Q: How does a small protein hold on to a surface where exposed backbone, greasy side chains and positive charges sit side by side?

A: It has to compensate for the water it displaces from polar groups while fitting the nonpolar ones. Here that surface belongs to the bacterial protein PduO, and the partner is a 63-residue minibinder. Every structure and binding effect we discuss is computed, not measured.

Q: The target sequence is: MAGRSVPKGYCHEHHQHSGRNALAAARQAADRIGIPMNIAVYDEGANLKAFARMDGALLGSADIAMNKARTAALFGFNTETLYDFVKPGGTSPGFDRTNGGLIVFAGGIPVRDGEGRLIGAVGVSGGAVDQDQAVAQAAVAALA

The starting binder is: MTARELLDQVDEYESGDLSLFKEDDKWYLQVGDDVSEVDEKNIYVNEDGNITIEVDGEKITLR

In silico complex, binder last:
Amino acid sequence: MAGRSVPKGYCHEHHQHSGRNALAAARQAADRIGIPMNIAVYDEGANLKAFARMDGALLGSADIAMNKARTAALFGFNTETLYDFVKPGGTSPGFDRTNGGLIVFAGGIPVRDGEGRLIGAVGVSGGAVDQDQAVAQAAVAALA
Amino acid sequence: MTARELLDQVDEYESGDLSLFKEDDKWYLQVGDDVSEVDEKNIYVNEDGNITIEVDGEKITLR
Repeated sequence: MAGRSVPKGYCHEHHQHSGRNALAAARQAADRIGIPMNIAVYDEGANLKAFARMDGALLGSADIAMNKARTAALFGFNTETLYDFVKPGGTSPGFDRTNGGLIVFAGGIPVRDGEGRLIGAVGVSGGAVDQDQAVAQAAVAALA
Repeated sequence: MTARELLDQVDEYESGDLSLFKEDDKWYLQVGDDVSEVDEKNIYVNEDGNITIEVDGEKITLR
């Protein structure tokens, strides 16, 4: 089948991917707050699984969204909790300069199954970090 | 990200109204409401690091 014959109205529900559902939920949440976002979904190996840039989202926030998701996947924590390692007086100055650069502010959330096993992560960037976190949580809810 | 990493790991990459996605081991490009199957040999990462799809002699780049 040549690559130009998929009929109009092709239905994706038969082959739903968790990444697509997460992207759709995040876009809907971002639309409700009126801020265009970059949304990244990573797998349990900290590899990119799905990505969306909404029209109008800051180009620089695409890298940030990806690194939020990667950070959450690598360490298994919400990215804002990692600030305790690098803050003044923290135990691990320079921690955020490892792994090619890590994000230690909000907007990255690990995704776990019902038994607590890490299955991936979401990262969102484009607004204030509390807005990023809210959009990321909507994506996580679609993956859980 | 290399083209091999994209093709092996990524299920969906969207930029605005453009969506490159994989379903049943086949790749599709959606432009607005229109969806077309794309041969994976026509999907690559260009010299600027951006995903590029060749369709009907045209190059479509996702940022």

How do they meet?

A: The binder's first strand and adjoining loops form backbone hydrogen bonds with the target strand running from Lys49 to Arg53. Each candidate is compared with the parent sequence, meaning the best design so far.

Q: The first candidate has lysine in place of the binder's Ser36, proline in place of Asp56 and isoleucine in place of Arg63. Ser36 grazes the target's Gly3 and Arg4, Asp56 has no lasting contact, and Arg63 rests on the target's Leu59. Does the set help, hurt or make no difference?

A: It is predicted to hurt, so the parent stays. Lys36 lies against the target's Arg4, Pro56 makes no lasting contact, and Ile63 trades the target's Leu59 for a backbone hydrogen bond to Arg53. Bringing two positive side chains together may be costly, but no single substitution can be blamed.

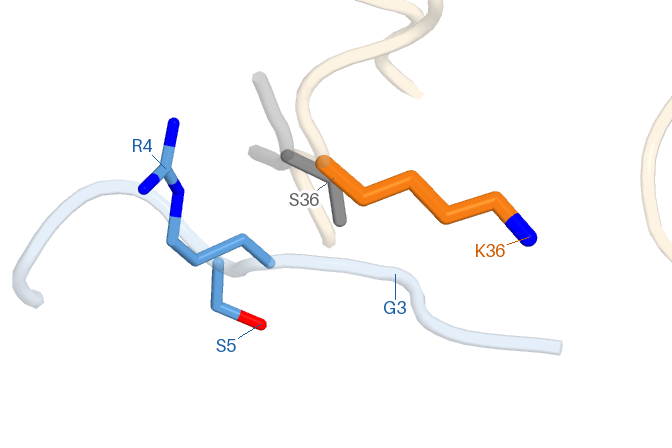
Lysine in place of Ser36 near the target's Gly3, Arg4 and Ser5, with the old side chain gray, the new one orange and target residues blue. The close-ups each come from a single predicted structure, whose polar contacts are dashed; a bond that most other predictions lack is treated as absent in the text.

Q: The binder's helical Gln9 touches the target's Asn47 and has a backbone hydrogen bond to Lys49. Is methionine in its place a gain-of-affinity substitution?

A: No, predicted affinity is about the same, and Gln9 stays. The binder adopts a different pose, in which Met9 has no stable contact, suggesting that the glutamine's contacts are dispensable.

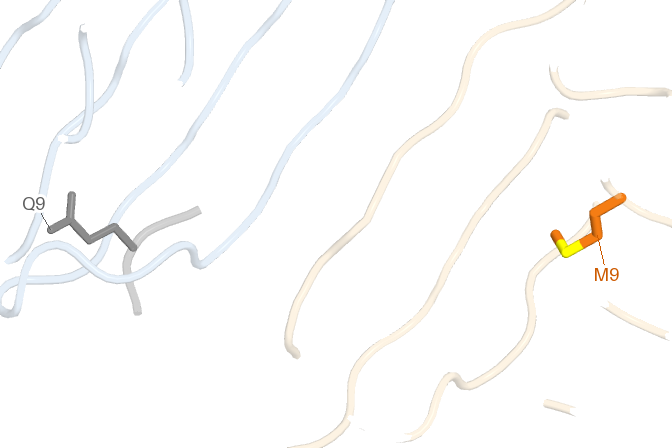
Methionine in place of Gln9, with the old binder overlaid on the new pose and no target residue close enough to draw.

Q: Its neighbor Asp8 has no persistent contact. Does asparagine in its place do anything to binding?

A: Not really, it's computed as neutral and is dropped. Asn8 is equally uninvolved, and a new hydrogen bond from the binder's Ser36 to the backbone of the target's Arg4 brings no evident benefit.

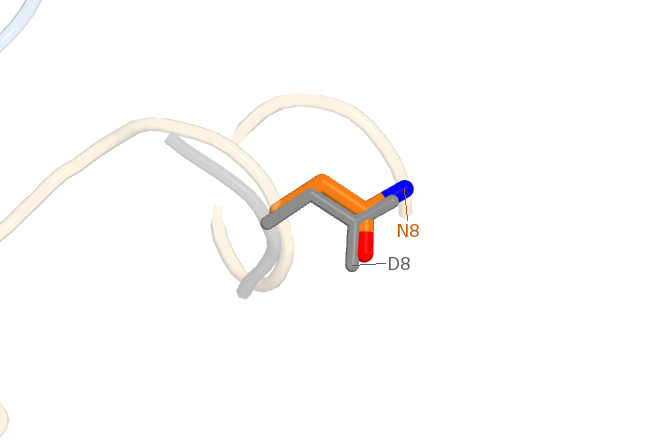
Asparagine in place of Asp8, with no target residue near enough to show.

Q: Glu12, in the binder's first strand, lies against the target's Arg20 and Leu23, forms a salt bridge with Arg20 and pairs its backbone with Phe51. How would you rate valine in its place?

A: It helps in the prediction, and this becomes the parent sequence. The pose shifts. Val12 packs against the target's Arg20, Leu23 and Ala50, and its backbone pairs with both Lys49 and Phe51. The binder's Gln30 now hydrogen-bonds to Arg20, Gly16 reaches Arg27 and Val10 meets Lys49, while Gln9 and Asp11 lose some packing. Valine favors strands, and it probably suits this largely nonpolar niche well enough to outweigh the lost salt bridge.

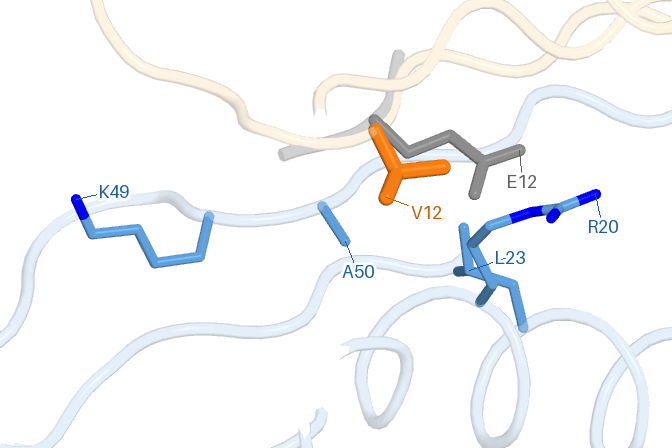
Valine in place of Glu12 among the target's Arg20, Leu23, Lys49 and Ala50.

Q: The binder's Asp56 sits in a loop without a regular target partner. Does glutamine in its place raise affinity?

A: No, modelled affinity is essentially unchanged, and the parent stands. Gln56 finds no steady partner either, so the charge here seems to matter little.

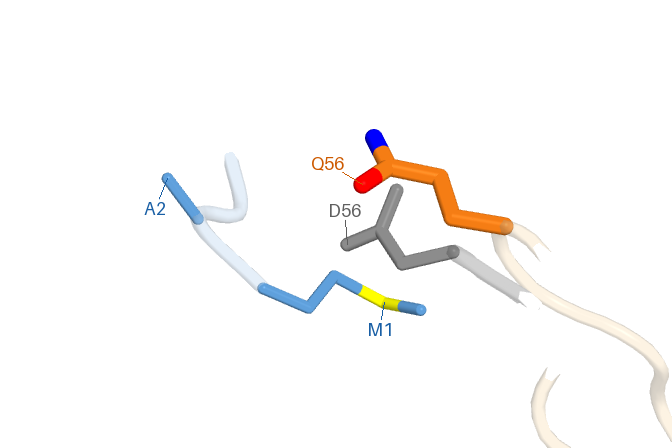
Glutamine in place of Asp56 near the target's Met1 and Ala2, with the old binder overlaid on the new pose.

Q: Ala3, early in the binder's helix, is also clear of the target. Does proline in its place have any effect?

A: Very little is predicted, so alanine remains. The pose shifts, but Pro3 makes no lasting contact. A helix's first turn often tolerates proline, which may explain the indifference.

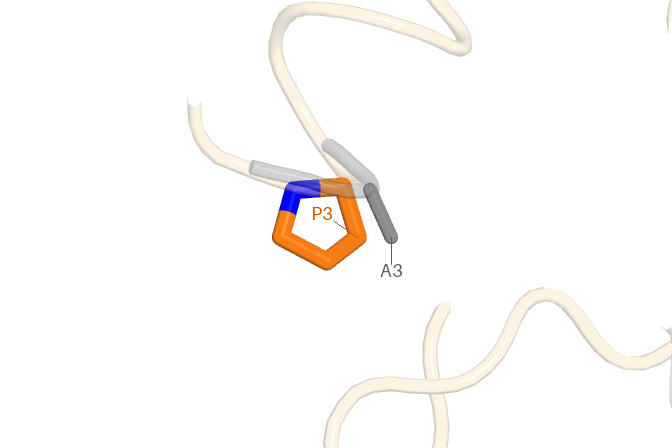
Proline in place of Ala3, with the old binder overlaid on the new pose and no target residue within drawing range.

Q: Next come tyrosine in place of the binder's Ser36, proline in place of Asp39 and glutamine in place of Asp56. None of the three holds a contact in this parent. Helpful, harmful or neutral?

A: Helpful, by the prediction, and all three carry forward. Tyr36 rests on the target's Gly3, while Pro39 and Gln56 brush Ala2. The ring may give the target's N-terminal tail a surface to lie on, and proline may stiffen the binder's loop. Gln56 does little alone, but the credit cannot be assigned within the group.

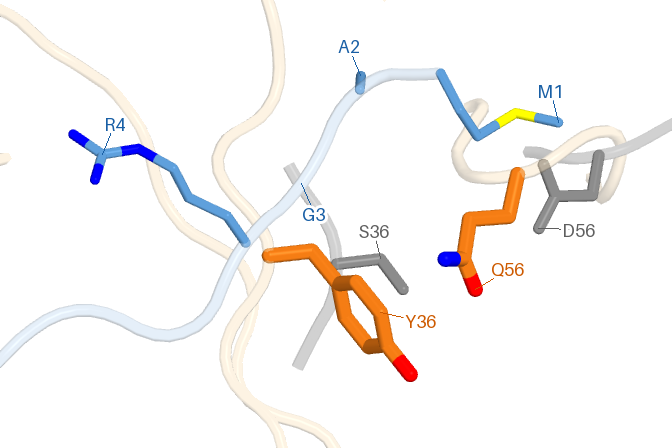
Tyrosine in place of Ser36 and glutamine in place of Asp56, with the target's Met1, Ala2, Gly3 and Arg4.

Q: Val55, in a binder strand, only just reaches the target's Ala2. Is isoleucine in its place a gain for affinity?

A: No, the computed result is about level, and valine stays. Ile55 loses even that faint contact, so the extra carbon apparently has nothing on the target to fill.

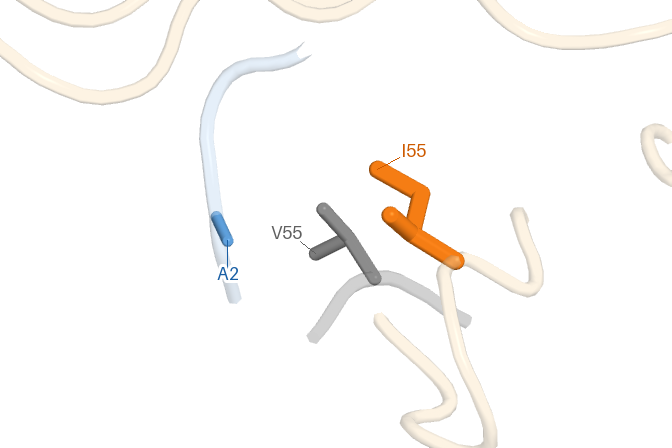
Isoleucine in place of Val55, with the target's Ala2.

Q: Tyr13, in the binder's first strand, packs against the target's Phe51. Does isoleucine in its place change binding at all?

A: Yes, it is predicted to weaken it greatly, and tyrosine is kept. Ile13 scarcely reaches Phe51. Isoleucine is nonpolar and suits a strand, so the likely loss is the reach and broad face of the aromatic ring.

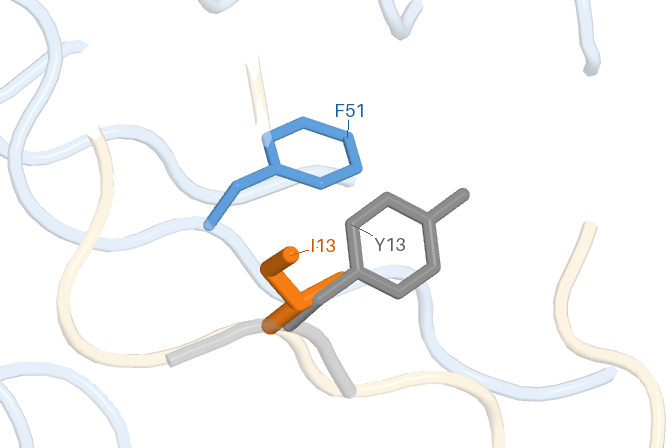
Isoleucine in place of Tyr13 beside the target's Phe51.

Q: Leu6, in the binder's helix, lightly touches the target's Leu48 and Met66. What is your rating for methionine in its place?

A: It is expected to help, and Met6 joins the parent sequence. It packs against the target's Leu48, Phe51 and Met66, and the binder's Lys22 gains a backbone hydrogen bond to the target's His17. The longer, flexible side chain probably settles into a nonpolar patch that branched leucine only skims.

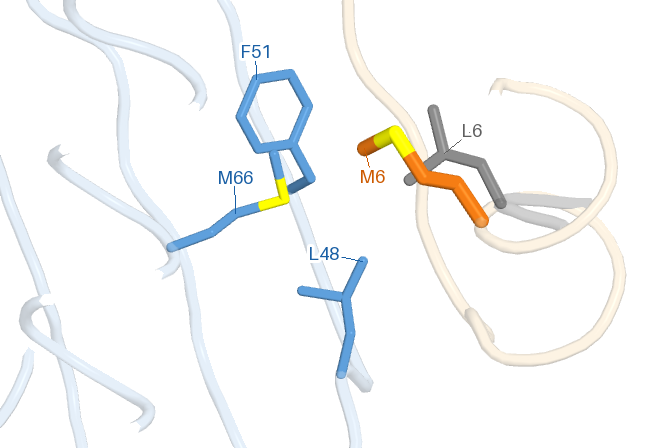
Methionine in place of Leu6, with the target's Leu48, Phe51 and Met66.

Q: Now take isoleucine in place of the binder's Val12, leucine in place of Phe21 and isoleucine in place of Val35. On the target, Val12 by now contacts His17, Arg20, Leu23 and Ala50, Phe21 lies on Arg20, and Val35 skims Arg4 to Val6. Does affinity improve?

A: No, it is predicted to stay about where it is, and none is adopted. Ile12 keeps the strand pairing and adds the target's Gly19, Leu21 still meets Arg20, and Ile35 packs and pairs its backbone with the target's Val6. The binder's Lys22 loses its hydrogen bond. These conservative changes may each do little, or they may offset one another.

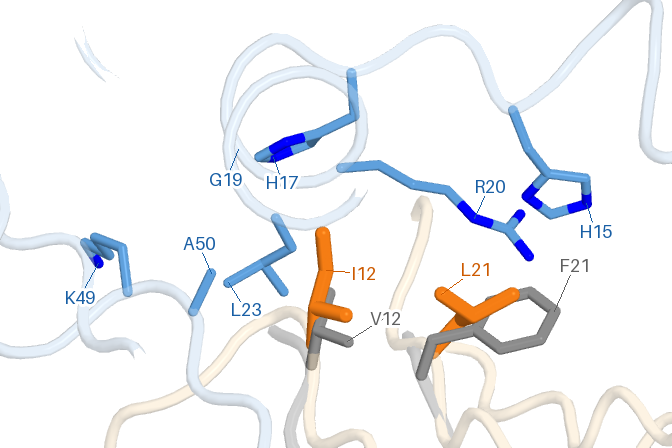
Isoleucine in place of Val12 and leucine in place of Phe21, with target residues including His17, Gly19, Arg20, Leu23 and Ala50.

Q: What about valine in place of the binder's Asp11, glutamine in place of Glu14 and serine in place of Glu37? Asp11 pairs its backbone with the target's Lys49. Glu14 pairs with Phe51 and Arg53, packs against Leu23 and Ala52, and forms a salt bridge with Arg27. Glu37 grazes the target's tail. Do they affect binding?

A: Yes, predicted binding is far weaker, and the parent is retained. No reliable pose emerges, so there are no new contacts to read. Removing three negative charges against an arginine-rich site could be responsible, particularly the one paired with Arg27, but that is an inference.

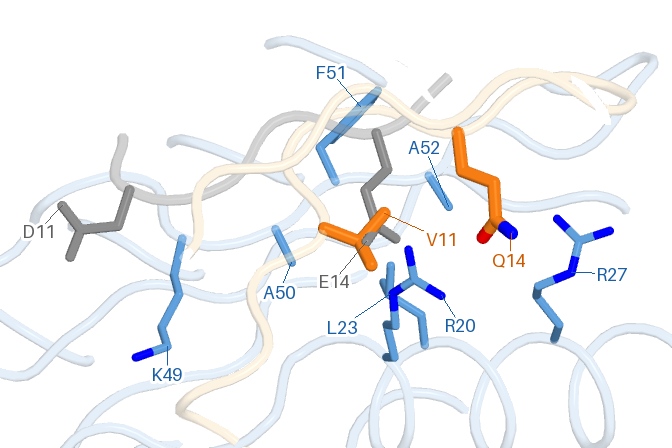
Glutamine in place of Glu14 and valine in place of Asp11, with target residues including Leu23, Arg27, Lys49 and Phe51.

Q: The binder's terminal Arg63 now has a backbone hydrogen bond to the target's Arg53. Does glutamine in its place help, hurt or neither?

A: Neither, as modelled, and arginine stays. Gln63 keeps only a glancing contact with Arg53, so that bond at the chain end probably contributes little.

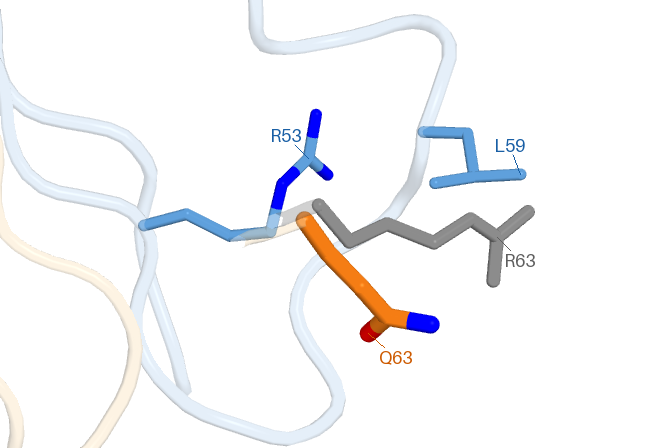
Glutamine in place of Arg63, with the target's Arg53 and Leu59.

Q: Asp34, in the binder's fourth strand, brushes the target's Ser5. Is tyrosine in its place an affinity gain?

A: No, the prediction hardly moves, and the parent holds. Tyr34 also merely brushes Ser5, and the binder's Lys22 loses its bond to the target's His17. The ring seems to find no surface to cover.

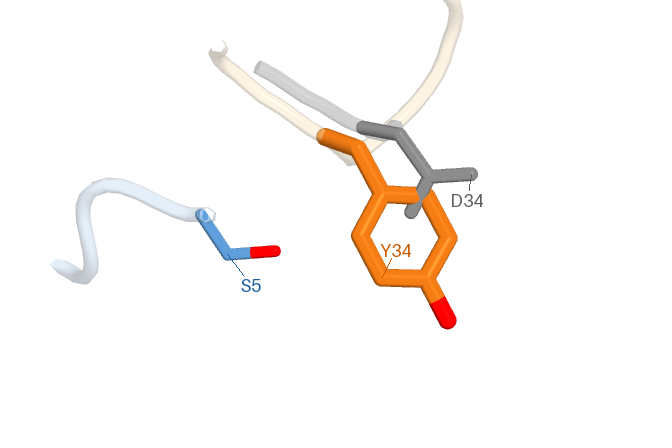
Tyrosine in place of Asp34 near the target's Ser5.

Q: Glu37, in the same strand, loosely touches the target's Ala2, Gly3 and Arg4. Does serine in its place do anything by itself?

A: Not really, it's predicted to be neutral and isn't kept. Ser37 skims the target's Gly3, Ser5 and Val6, and the binder's Lys22 bond again disappears without evident cost. This suggests that the earlier large drop involves the substitution at binder position 11, 14 or both.

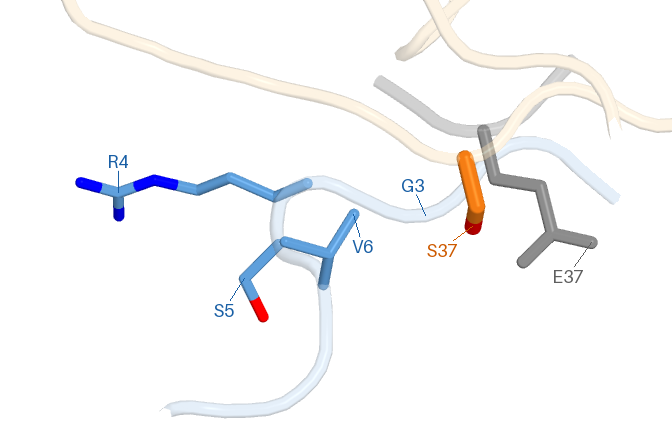
Serine in place of Glu37, with the target's Gly3, Arg4, Ser5 and Val6.

Q: In this parent, the binder's Tyr36 only grazes the target's Arg4. How does glutamate in its place rate?

A: Neutral in the prediction, so tyrosine remains. Glu36 forms no lasting contact, despite the nearby arginine. The ring thus appears unnecessary at this stage, and the contacts don't explain the gain from the trio that introduces it.

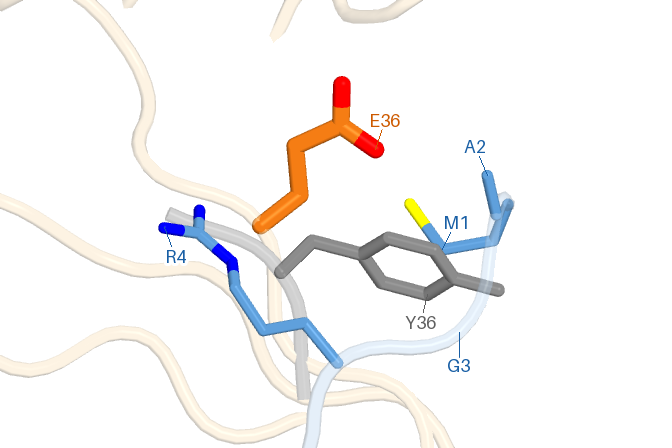
Glutamate in place of Tyr36, with the target's Met1, Ala2, Gly3 and Arg4.

Q: Which design is best overall?

A: The one carrying Met6, Val12, Tyr36, Pro39 and Gln56. It is predicted to bind far better than the start, with a confidently modelled interface. Its sequence is: MTAREMLDQVDVYESGDLSLFKEDDKWYLQVGDDVYEVPEKNIYVNEDGNITIEVQGEKITLR

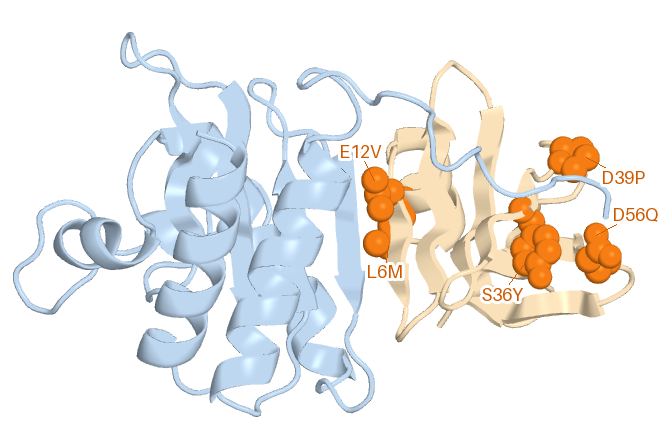
The final complex, with the target pale blue, the binder pale orange and side chains that differ from the start as orange spheres.

Q: What does this target want from a binder?

A: The predictions favor backbone pairing between binder positions 11 to 16 and the target's Lys49, Phe51 and Arg53. Along that stretch they favor a branched nonpolar side chain at 12, facing the target's Leu23 and Ala50, and an aromatic ring at 13 against Phe51. At binder position 6, they favor flexible methionine reaching the target's Leu48, Phe51 and Met66.

They argue against returning to glutamate at 12, shrinking the ring at 13, or replacing the binder's Asp11 and Glu14 together. Glu14, with its salt bridge to the target's Arg27, looks worth preserving, though it is never varied alone. Single substitutions near the target's N-terminal tail make little predicted difference, and combinations there go either way, so the clearest gains lie in fitting the nonpolar surfaces beside the paired strand.